User: The target is a DUF7344 domain-containing protein from Natrialbaceae: MTEFPIVDENGIVRATPSADTVLELLANDRRRAVVAALDRHDENWMRVETLVERLSTTFETTEWKIELHHVHLPMLDDEGLVEYDDRNGTVRYYDCELVTDVLTAVERHAIG

The starting antibody Fv, numbered sequentially along each chain, is: VH: EVQLQQSGAELVKPGASVKLSCTASGFSITINDMHWVKQRPEKGLEWIGRIAPSKRNTKYDPKFQDKATITADTSSNTAYLQLSSLTSEDTAVYYCAGNDMGNLNYWGQGTTLTVSS VL: DIQMTQSPASLSASVGETVTITCRASGNIGIYVAWYQQKQGKSPQLLVFNADLLEDGVPSRFSGSGSGTQYSLKINSLQPEDFGSYYCQHQGEGPNTFGGGTKLEIK

This is the structural model for those sequences.
Amino acid sequence: MTEFPIVDENGIVRATPSADTVLELLANDRRRAVVAALDRHDENWMRVETLVERLSTTFETTEWKIELHHVHLPMLDDEGLVEYDDRNGTVRYYDCELVTDVLTAVERHAIG
Amino acid sequence: EVQLQQSGAELVKPGASVKLSCTASGFSITINDMHWVKQRPEKGLEWIGRIAPSKRNTKYDPKFQDKATITADTSSNTAYLQLSSLTSEDTAVYYCAGNDMGNLNYWGQGTTLTVSS
Amino acid sequence: DIQMTQSPASLSASVGETVTITCRASGNIGIYVAWYQQKQGKSPQLLVFNADLLEDGVPSRFSGSGSGTQYSLKINSLQPEDFGSYYCQHQGEGPNTFGGGTKLEIK
Repeated sequence: MTEFPIVDENGIVRATPSADTVLELLANDRRRAVVAALDRHDENWMRVETLVERLSTTFETTEWKIELHHVHLPMLDDEGLVEYDDRNGTVRYYDCELVTDVLTAVERHAIG
Repeated sequence: EVQLQQSGAELVKPGASVKLSCTASGFSITINDMHWVKQRPEKGLEWIGRIAPSKRNTKYDPKFQDKATITADTSSNTAYLQLSSLTSEDTAVYYCAGNDMGNLNYWGQGTTLTVSS
Repeated sequence: DIQMTQSPASLSASVGETVTITCRASGNIGIYVAWYQQKQGKSPQLLVFNADLLEDGVPSRFSGSGSGTQYSLKINSLQPEDFGSYYCQHQGEGPNTFGGGTKLEIK
């Protein structure tokens, strides 16, 4: 069974999640929007405050911010797709081929 | 241990171009970003720009947009600053600085550029 | 683009005194200000990031504060090694401009 490694920019493997794990990470529309924003950013890291700001027109409320900090970023960090620095308030994003392919496929087939 | 080693001092004539280098060890420019900073004694520190090699993205202060070109060679872990159409205003010390998620934690030793007619 | 206005441009103080250096941003930049120390003939060194967080290895007599557009670096109980130049820097979106600097001299 082919696994889909998550790699840093030096090609060092951080994790090798199964396809099921990757799809589960991306099954939530809010978490998928977070990953898409990180993937498209012009640096491989972003301030969490900036991420919240960019997504505030898509998702509303204090509950979304609580979910981001307590559910979404920790889930992505646990699987190695991001590196979440709570003290600095930053998140770094790492490449995974399947993640990119799923994001592209969803975007291509999105209906408003 | 992180070290940013910059190229040696340069003495150049007005109108020429120069390319300064900054080689990192213990710090990957493939993962992290590299910034360039100019210092003339009377003007303090001036931010020139930065390169994010992972995203093939470069940003400049508008004052340096037509003066400076920042590039990187990730295979040699080296960033470059090219300065064109040199004038006496370009006489300064130039620093590279490593950005680890928003913070300039690591600085090179500086390269002195003298533009003299 | 954000401009950082730093004051004073120079400051004379004695060992043991407490000094404060200020920076004003031309627009709201939240907490995204860093402070640097530069000793004569040396490279700058990061002291403070995110307005009030100390870089590892920086003595606790240094402290940063501020948000929005107003920021301060405070140095308690000055030591001989603290004399030199200090710079604030905008670390938010856009060009990451520096303040004009403060030269801290021994009185």

Reply: All structures and outcomes here are computed predictions about the interface, not measurements.

User: With H: and L: marking the antibody's heavy and light chains, and target residues unprefixed, what happens to binding with L:Asn50Asp?

Reply: L:Asn50 hydrogen-bonds to the side chain and backbone of Asn88. Predicted binding falls sharply. The aspartate only grazes Arg47, and H:Met101 and H:Asn103 also lose their bonds to Asn88, although H:Lys55 gains one to the Leu38 backbone. Aspartate cannot donate hydrogen bonds as the amide does, which probably unravels the network around Asn88.

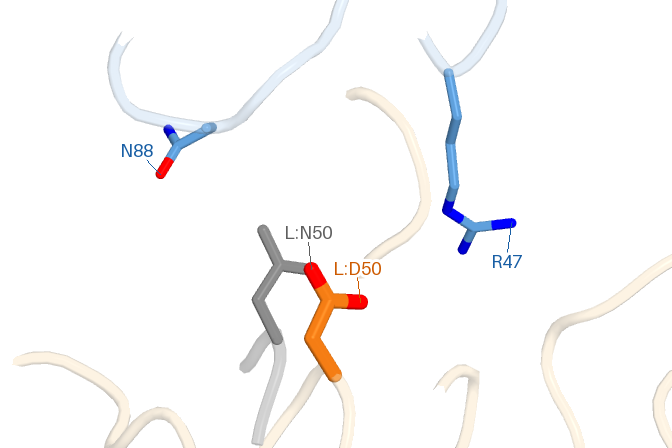
L:Asn50Asp near Arg47 and Asn88, with the old side chain gray, the new one orange and target residues blue. The close-ups each come from a single predicted structure, whose polar contacts are dashed; the text follows the consensus of the predictions, so the two can differ.

User: Does H:Asn57Ser make the antibody less sticky?

Reply: H:Asn57 rests against Asp42, and the mutant is predicted to be about equally sticky. Serine keeps that contact, suggesting the amide is dispensable. The starting design remains the running best.

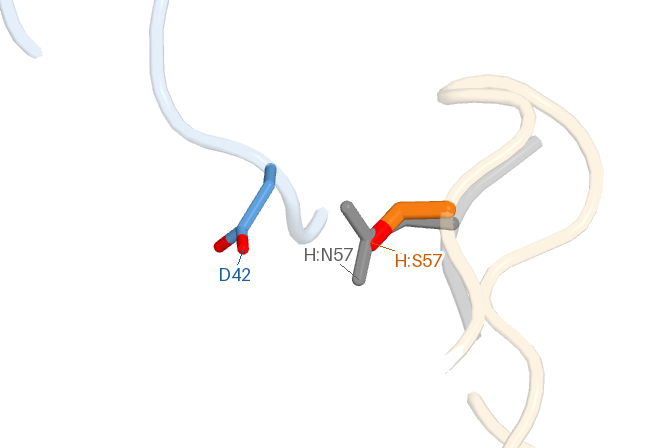
H:Asn57Ser beside Asp42.

User: Does H:Met101Phe make a better binder?

Reply: H:Met101, in CDR-H3, lies against Trp45, Thr90 and Arg92, and its backbone bonds to Asn88. The prediction is a far worse binder, with no reliable placement on the target. A rigid ring may not fit where flexible methionine does.

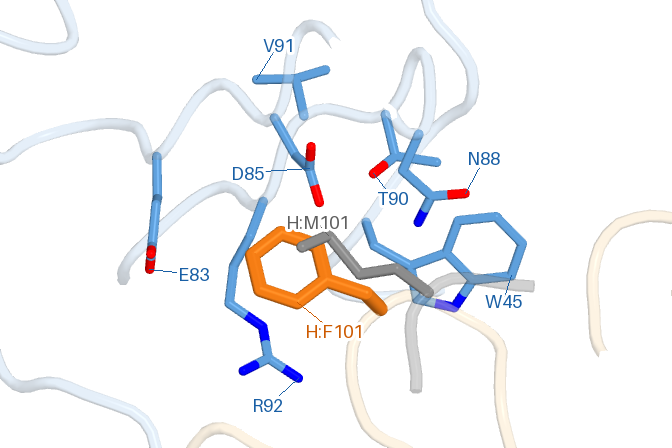
H:Met101Phe among Trp45, Asn88, Thr90 and Arg92.

User: What happens to binding with H:Lys55Tyr?

Reply: H:Lys55, in CDR-H2, hydrogen-bonds to the Asp39 and His41 backbones and runs along Asp42, Glu43 and Asn44. Predicted binding drops steeply, and the mutant's position is uncertain. Lysine's positive tip probably suits these carbonyls and acidic neighbours much better than a neutral ring.

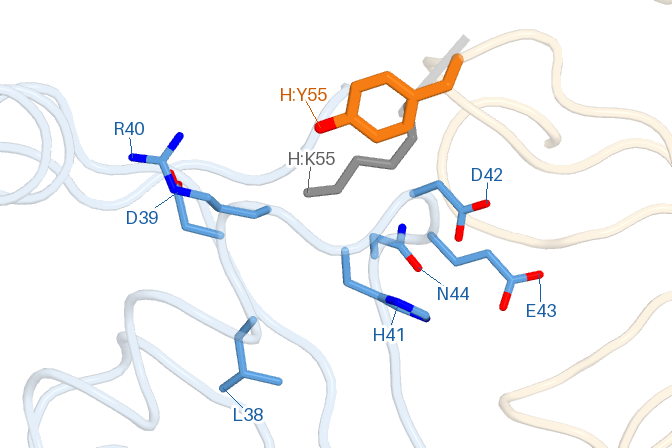
H:Lys55Tyr beside the target stretch from Leu38 to Asn44.

User: Is the H:Gly102Val mutant less sticky?

Reply: H:Gly102 only brushes Trp45 and Arg47. Yes, the mutant is predicted to be far less sticky. No dependable complex emerges, but a branched side chain may crowd the interface or distort CDR-H3.

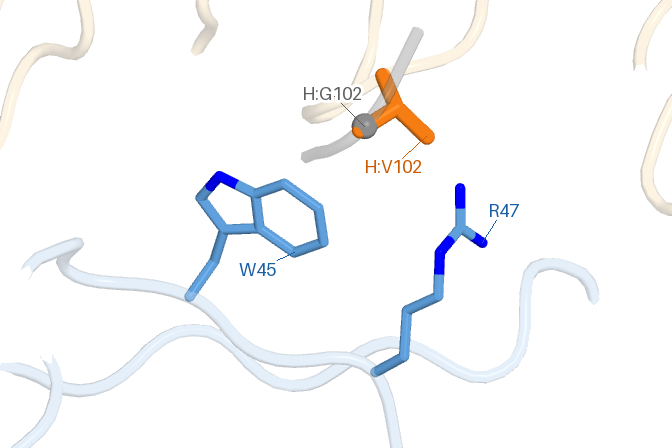
H:Gly102Val near Trp45 and Arg47.

User: Does H:Asn32Asp improve the binder?

Reply: H:Asn32, in CDR-H1, hydrogen-bonds to Arg92. No, the modelled binder is worse. Aspartate forms a salt bridge with Arg92, so the contacts do not explain the loss. Possibly more negative charge is unwelcome where H:Asp100 already pairs with that arginine.

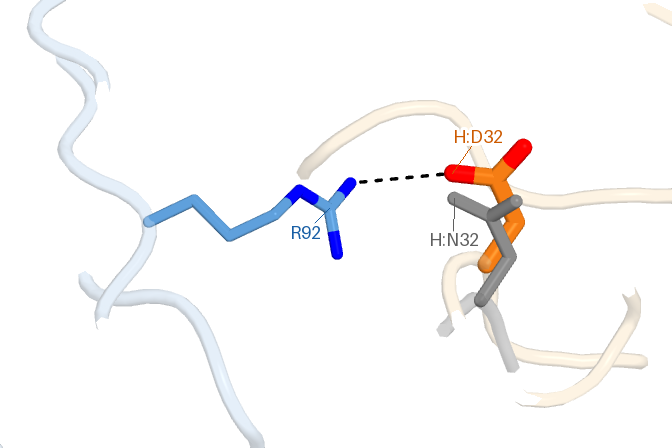
H:Asn32Asp beside Arg92.

User: How does binding respond to H:Met101Leu?

Reply: The methionine touches Trp45, Asn88, Thr90 and Arg92. Predicted binding decreases. Leucine keeps most of this but loses Thr90, and H:Asn103 lets go of Asn88. A shorter, branched chain seems to fit less well than methionine, though better than phenylalanine.

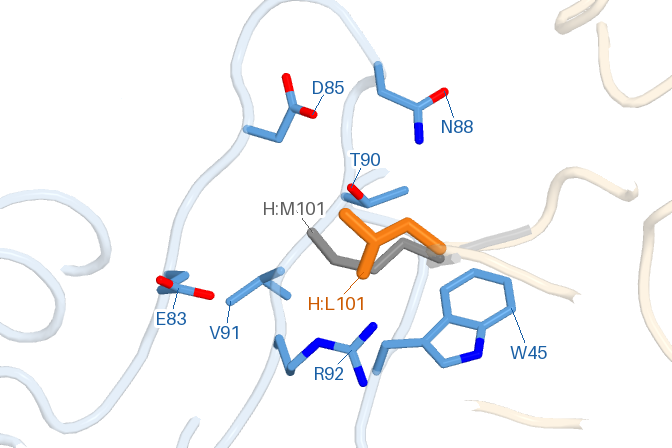
H:Met101Leu among Trp45, Asn88, Thr90 and Arg92.

User: Does L:Gly92Glu loosen the antibody's hold?

Reply: L:Gly92, in CDR-L3, makes glancing contact with Arg47. Yes, the computed hold is weaker. Glutamate finds no lasting partner, even with Arg47 nearby, so it probably adds a charge without compensation.

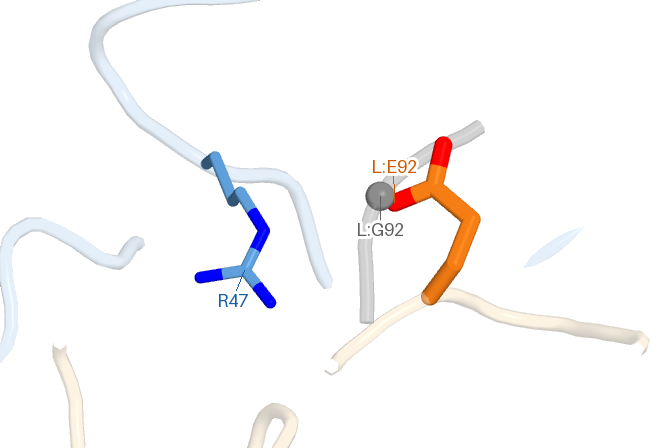
L:Gly92Glu near Arg47.

User: Is H:Asp33His an improvement?

Reply: H:Asp33 hydrogen-bonds to Trp45 while sitting close to the similarly charged Glu43. No, predicted binding is much worse, and the complex cannot be modelled with confidence. A compact acceptor for the tryptophan's NH may matter more than relieving the repulsion.

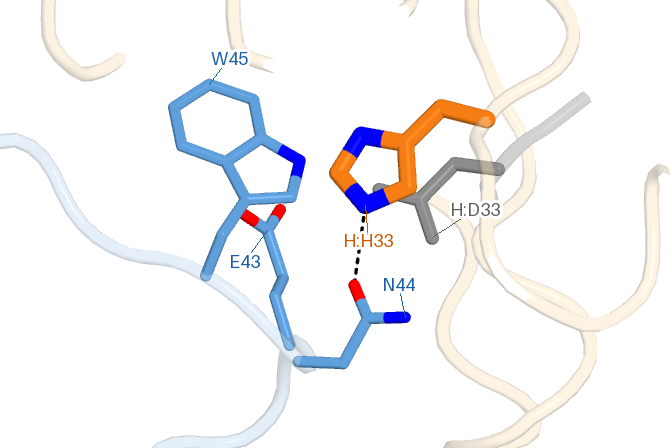
H:Asp33His near Glu43, Asn44 and Trp45.

User: Suppose L:Tyr32Lys is introduced. What happens?

Reply: L:Tyr32, in CDR-L1, leans on Arg47 and hydrogen-bonds to Glu49. Expected binding decreases greatly. The new contacts are uncertain, but a positive charge beside Arg47 is plausibly repelled.

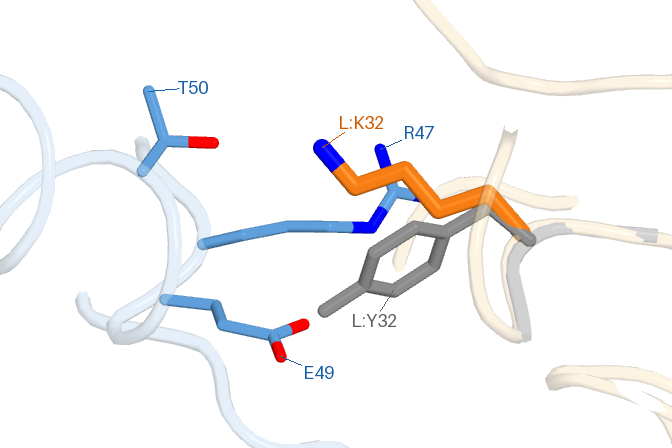
L:Tyr32Lys laid onto the earlier design's pose, with Arg47, Glu49 and Thr50.

User: With L:Gln91Ser, does the antibody become less sticky?

Reply: L:Gln91 bonds to Arg47 through its own backbone. Yes, the prediction is less sticky. Serine keeps that bond, so the contacts leave the decline unexplained.

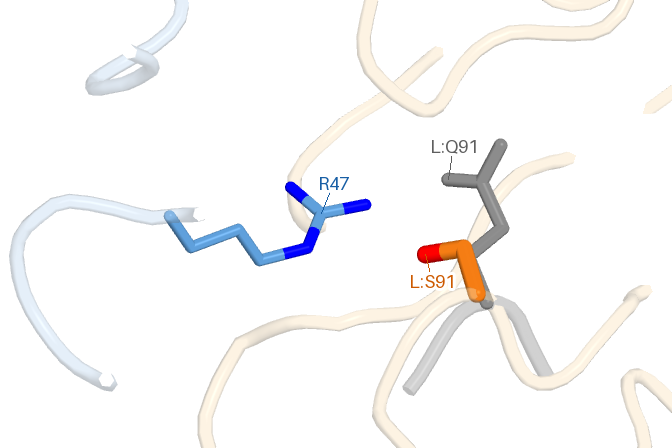
L:Gln91Ser beside Arg47.

User: Does L:Tyr32Trp give a better binder?

Reply: The tyrosine contacts Arg47 and Glu49. No, the mutant is predicted to bind far worse, with no trustworthy arrangement on the target. The larger ring may be too bulky beside Arg47.

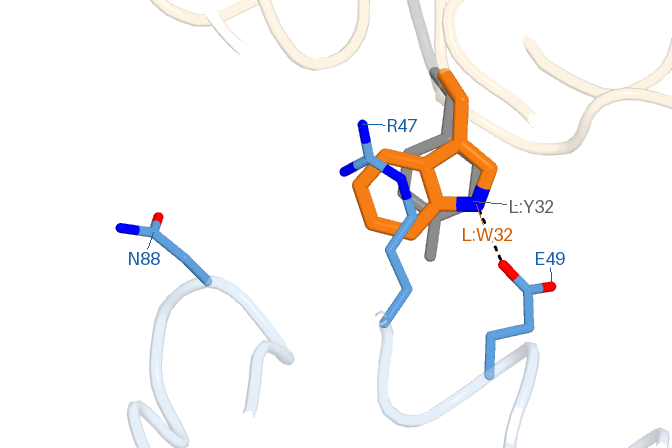
L:Tyr32Trp near Arg47, Glu49 and Asn88.

User: What does H:Gly102Ala do to binding?

Reply: The glycine lightly touches Trp45 and Arg47. Modelled binding decreases. Alanine presses against Trp45, and H:Lys55 gains a bond to the Leu38 backbone, but H:Met101 and H:Asn103 lose theirs to Asn88. Even a methyl group appears to shift the loop, consistent with valine's larger penalty.

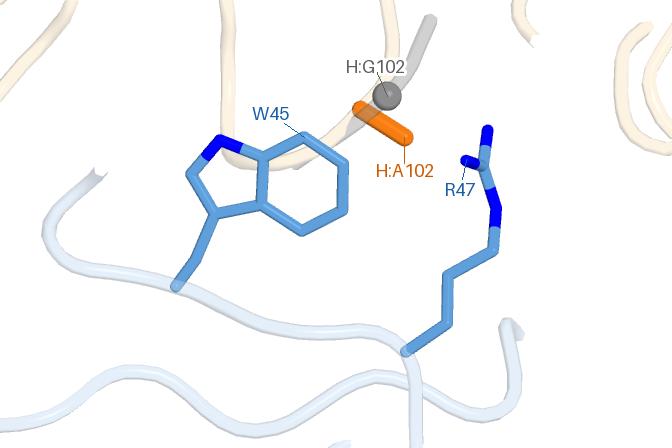
H:Gly102Ala near Trp45 and Arg47.

User: Does H:Asn103Tyr weaken the grip?

Reply: H:Asn103 hydrogen-bonds to Asn88. Yes, the predicted grip is much weaker. The mutant has no well-defined placement; perhaps the ring cannot fit where the small amide meets Asn88.

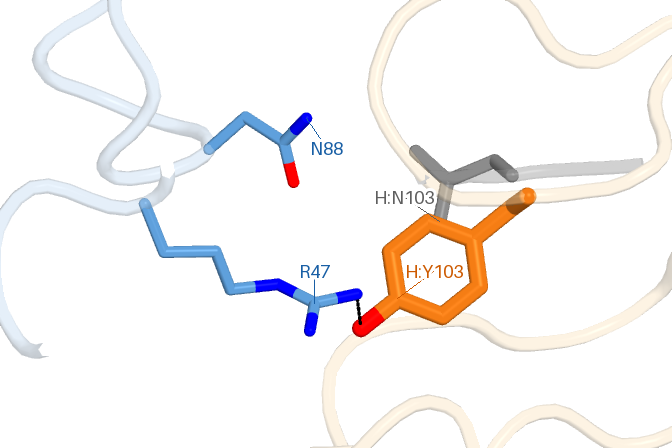
H:Asn103Tyr near Arg47 and Asn88.

User: Does L:Tyr32Met make a better binder?

Reply: Here again the tyrosine lies against Arg47 and bonds to Glu49. Yes, predicted binding improves, and this mutant becomes the running best. Methionine keeps the Arg47 contact without the Glu49 bond. The H:Gly102 backbone now bonds to Arg47 and L:Glu93 meets Thr50, while H:Met101 leaves Trp45 and L:Asn50 loses its bond to the Asn88 side chain. A slim, neutral chain probably lets Arg47 settle against CDR-H3, avoiding lysine's charge and tryptophan's bulk.

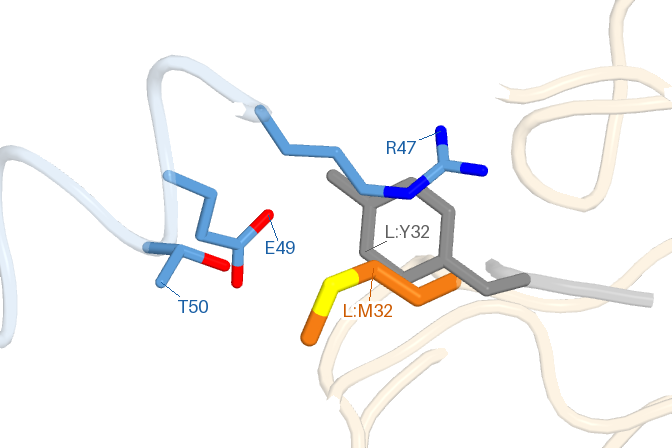
L:Tyr32Met near Arg47, Glu49 and Thr50.

User: With L:Tyr32Met carried forward, what happens on adding H:Met101Phe?

Reply: In the running best, H:Met101 lies along Thr90, Val91 and Arg92, its backbone bonded to Asn88. Predicted binding falls sharply. Phenylalanine touches Glu83 instead, the salt bridge from H:Asp100 to Arg92 breaks, and H:Ser28 and H:Ile31 lose Asn10. The ring again seems a poor fit, disturbing its neighbours too.

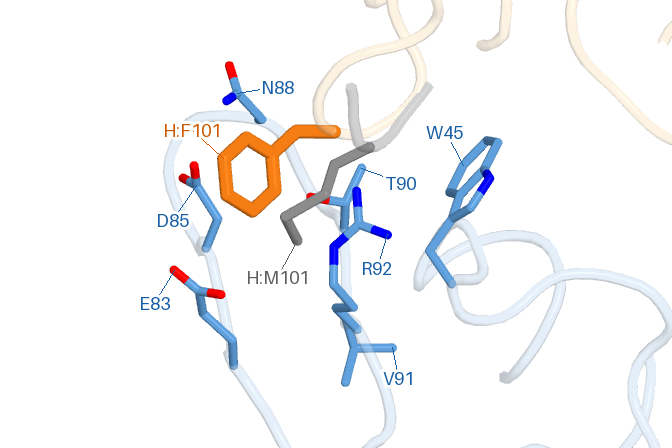
H:Met101Phe among Glu83, Asn88, Thr90, Val91 and Arg92.

User: Does H:Ile31Arg make the running best less sticky?

Reply: H:Ile31, in CDR-H1, touches Asp8, Asn10 and Arg92, and its backbone bonds to Asn44 and Arg92. No, the mutant is predicted to be stickier, and the substitution is kept. Arginine retains the backbone bonds, forms salt bridges with Glu9 and Glu83, and hydrogen-bonds to Tyr94. Elsewhere, L:Met32 reaches Glu49, while H:Ser28 and H:Thr30 lose Asn10 and H:Ser54 loses Glu9. Pairing with the glutamates apparently outweighs those losses and the nearby positive charge of Arg92.

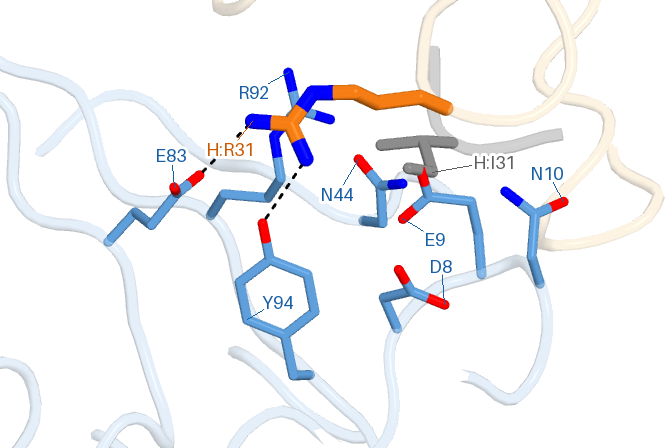
H:Ile31Arg among Glu9, Asn44, Glu83, Arg92 and Tyr94.

User: Which design is best overall?

Reply: The one combining L:Tyr32Met and H:Ile31Arg, which is predicted to bind far better than the start and has a confidently modelled interface. Its sequence is: VH: EVQLQQSGAELVKPGASVKLSCTASGFSITRNDMHWVKQRPEKGLEWIGRIAPSKRNTKYDPKFQDKATITADTSSNTAYLQLSSLTSEDTAVYYCAGNDMGNLNYWGQGTTLTVSS VL: DIQMTQSPASLSASVGETVTITCRASGNIGIMVAWYQQKQGKSPQLLVFNADLLEDGVPSRFSGSGSGTQYSLKINSLQPEDFGSYYCQHQGEGPNTFGGGTKLEIK

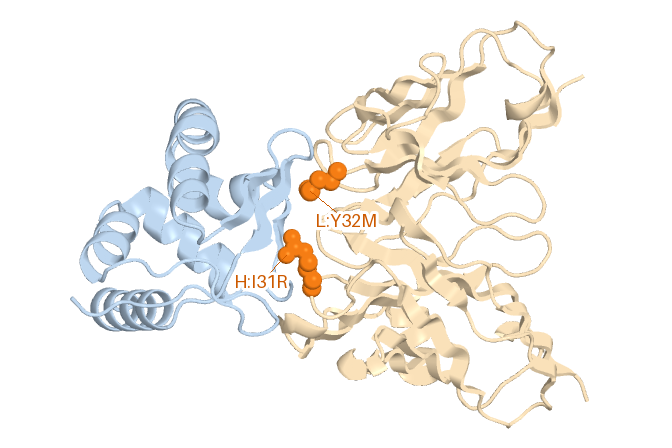
The final complex, target pale blue and binder pale orange, with the L:Met32 and H:Arg31 side chains as orange spheres.

User: What does this target want from a binder?

Reply: The predictions favor long, positive side chains facing its acidic patches: H:Arg31 at Glu9 and Glu83, and H:Arg50, H:Lys55 and H:Lys59 around Asp42 and Glu43. They favor compact polar partners elsewhere, with H:Asn32 and H:Asp100 at Arg92, H:Asp33 at Trp45, and L:Asn50 and H:Asn103 at Asn88. Flexible, neutral chains fare best at H:Met101, along Thr90 to Arg92, and at L:Met32, beside Arg47. H:Gly102 and L:Gln91, whose backbones hold Arg47, are best retained, while H:Asn57 tolerates serine.

The predictions disfavor new aromatic rings at H:Asp33, H:Lys55, H:Met101 and H:Asn103, added bulk at H:Gly102, branching at H:Met101, and lysine or tryptophan in place of L:Met32. They also disfavor new acids at H:Asn32, L:Asn50 and L:Gly92, even with a target arginine close by.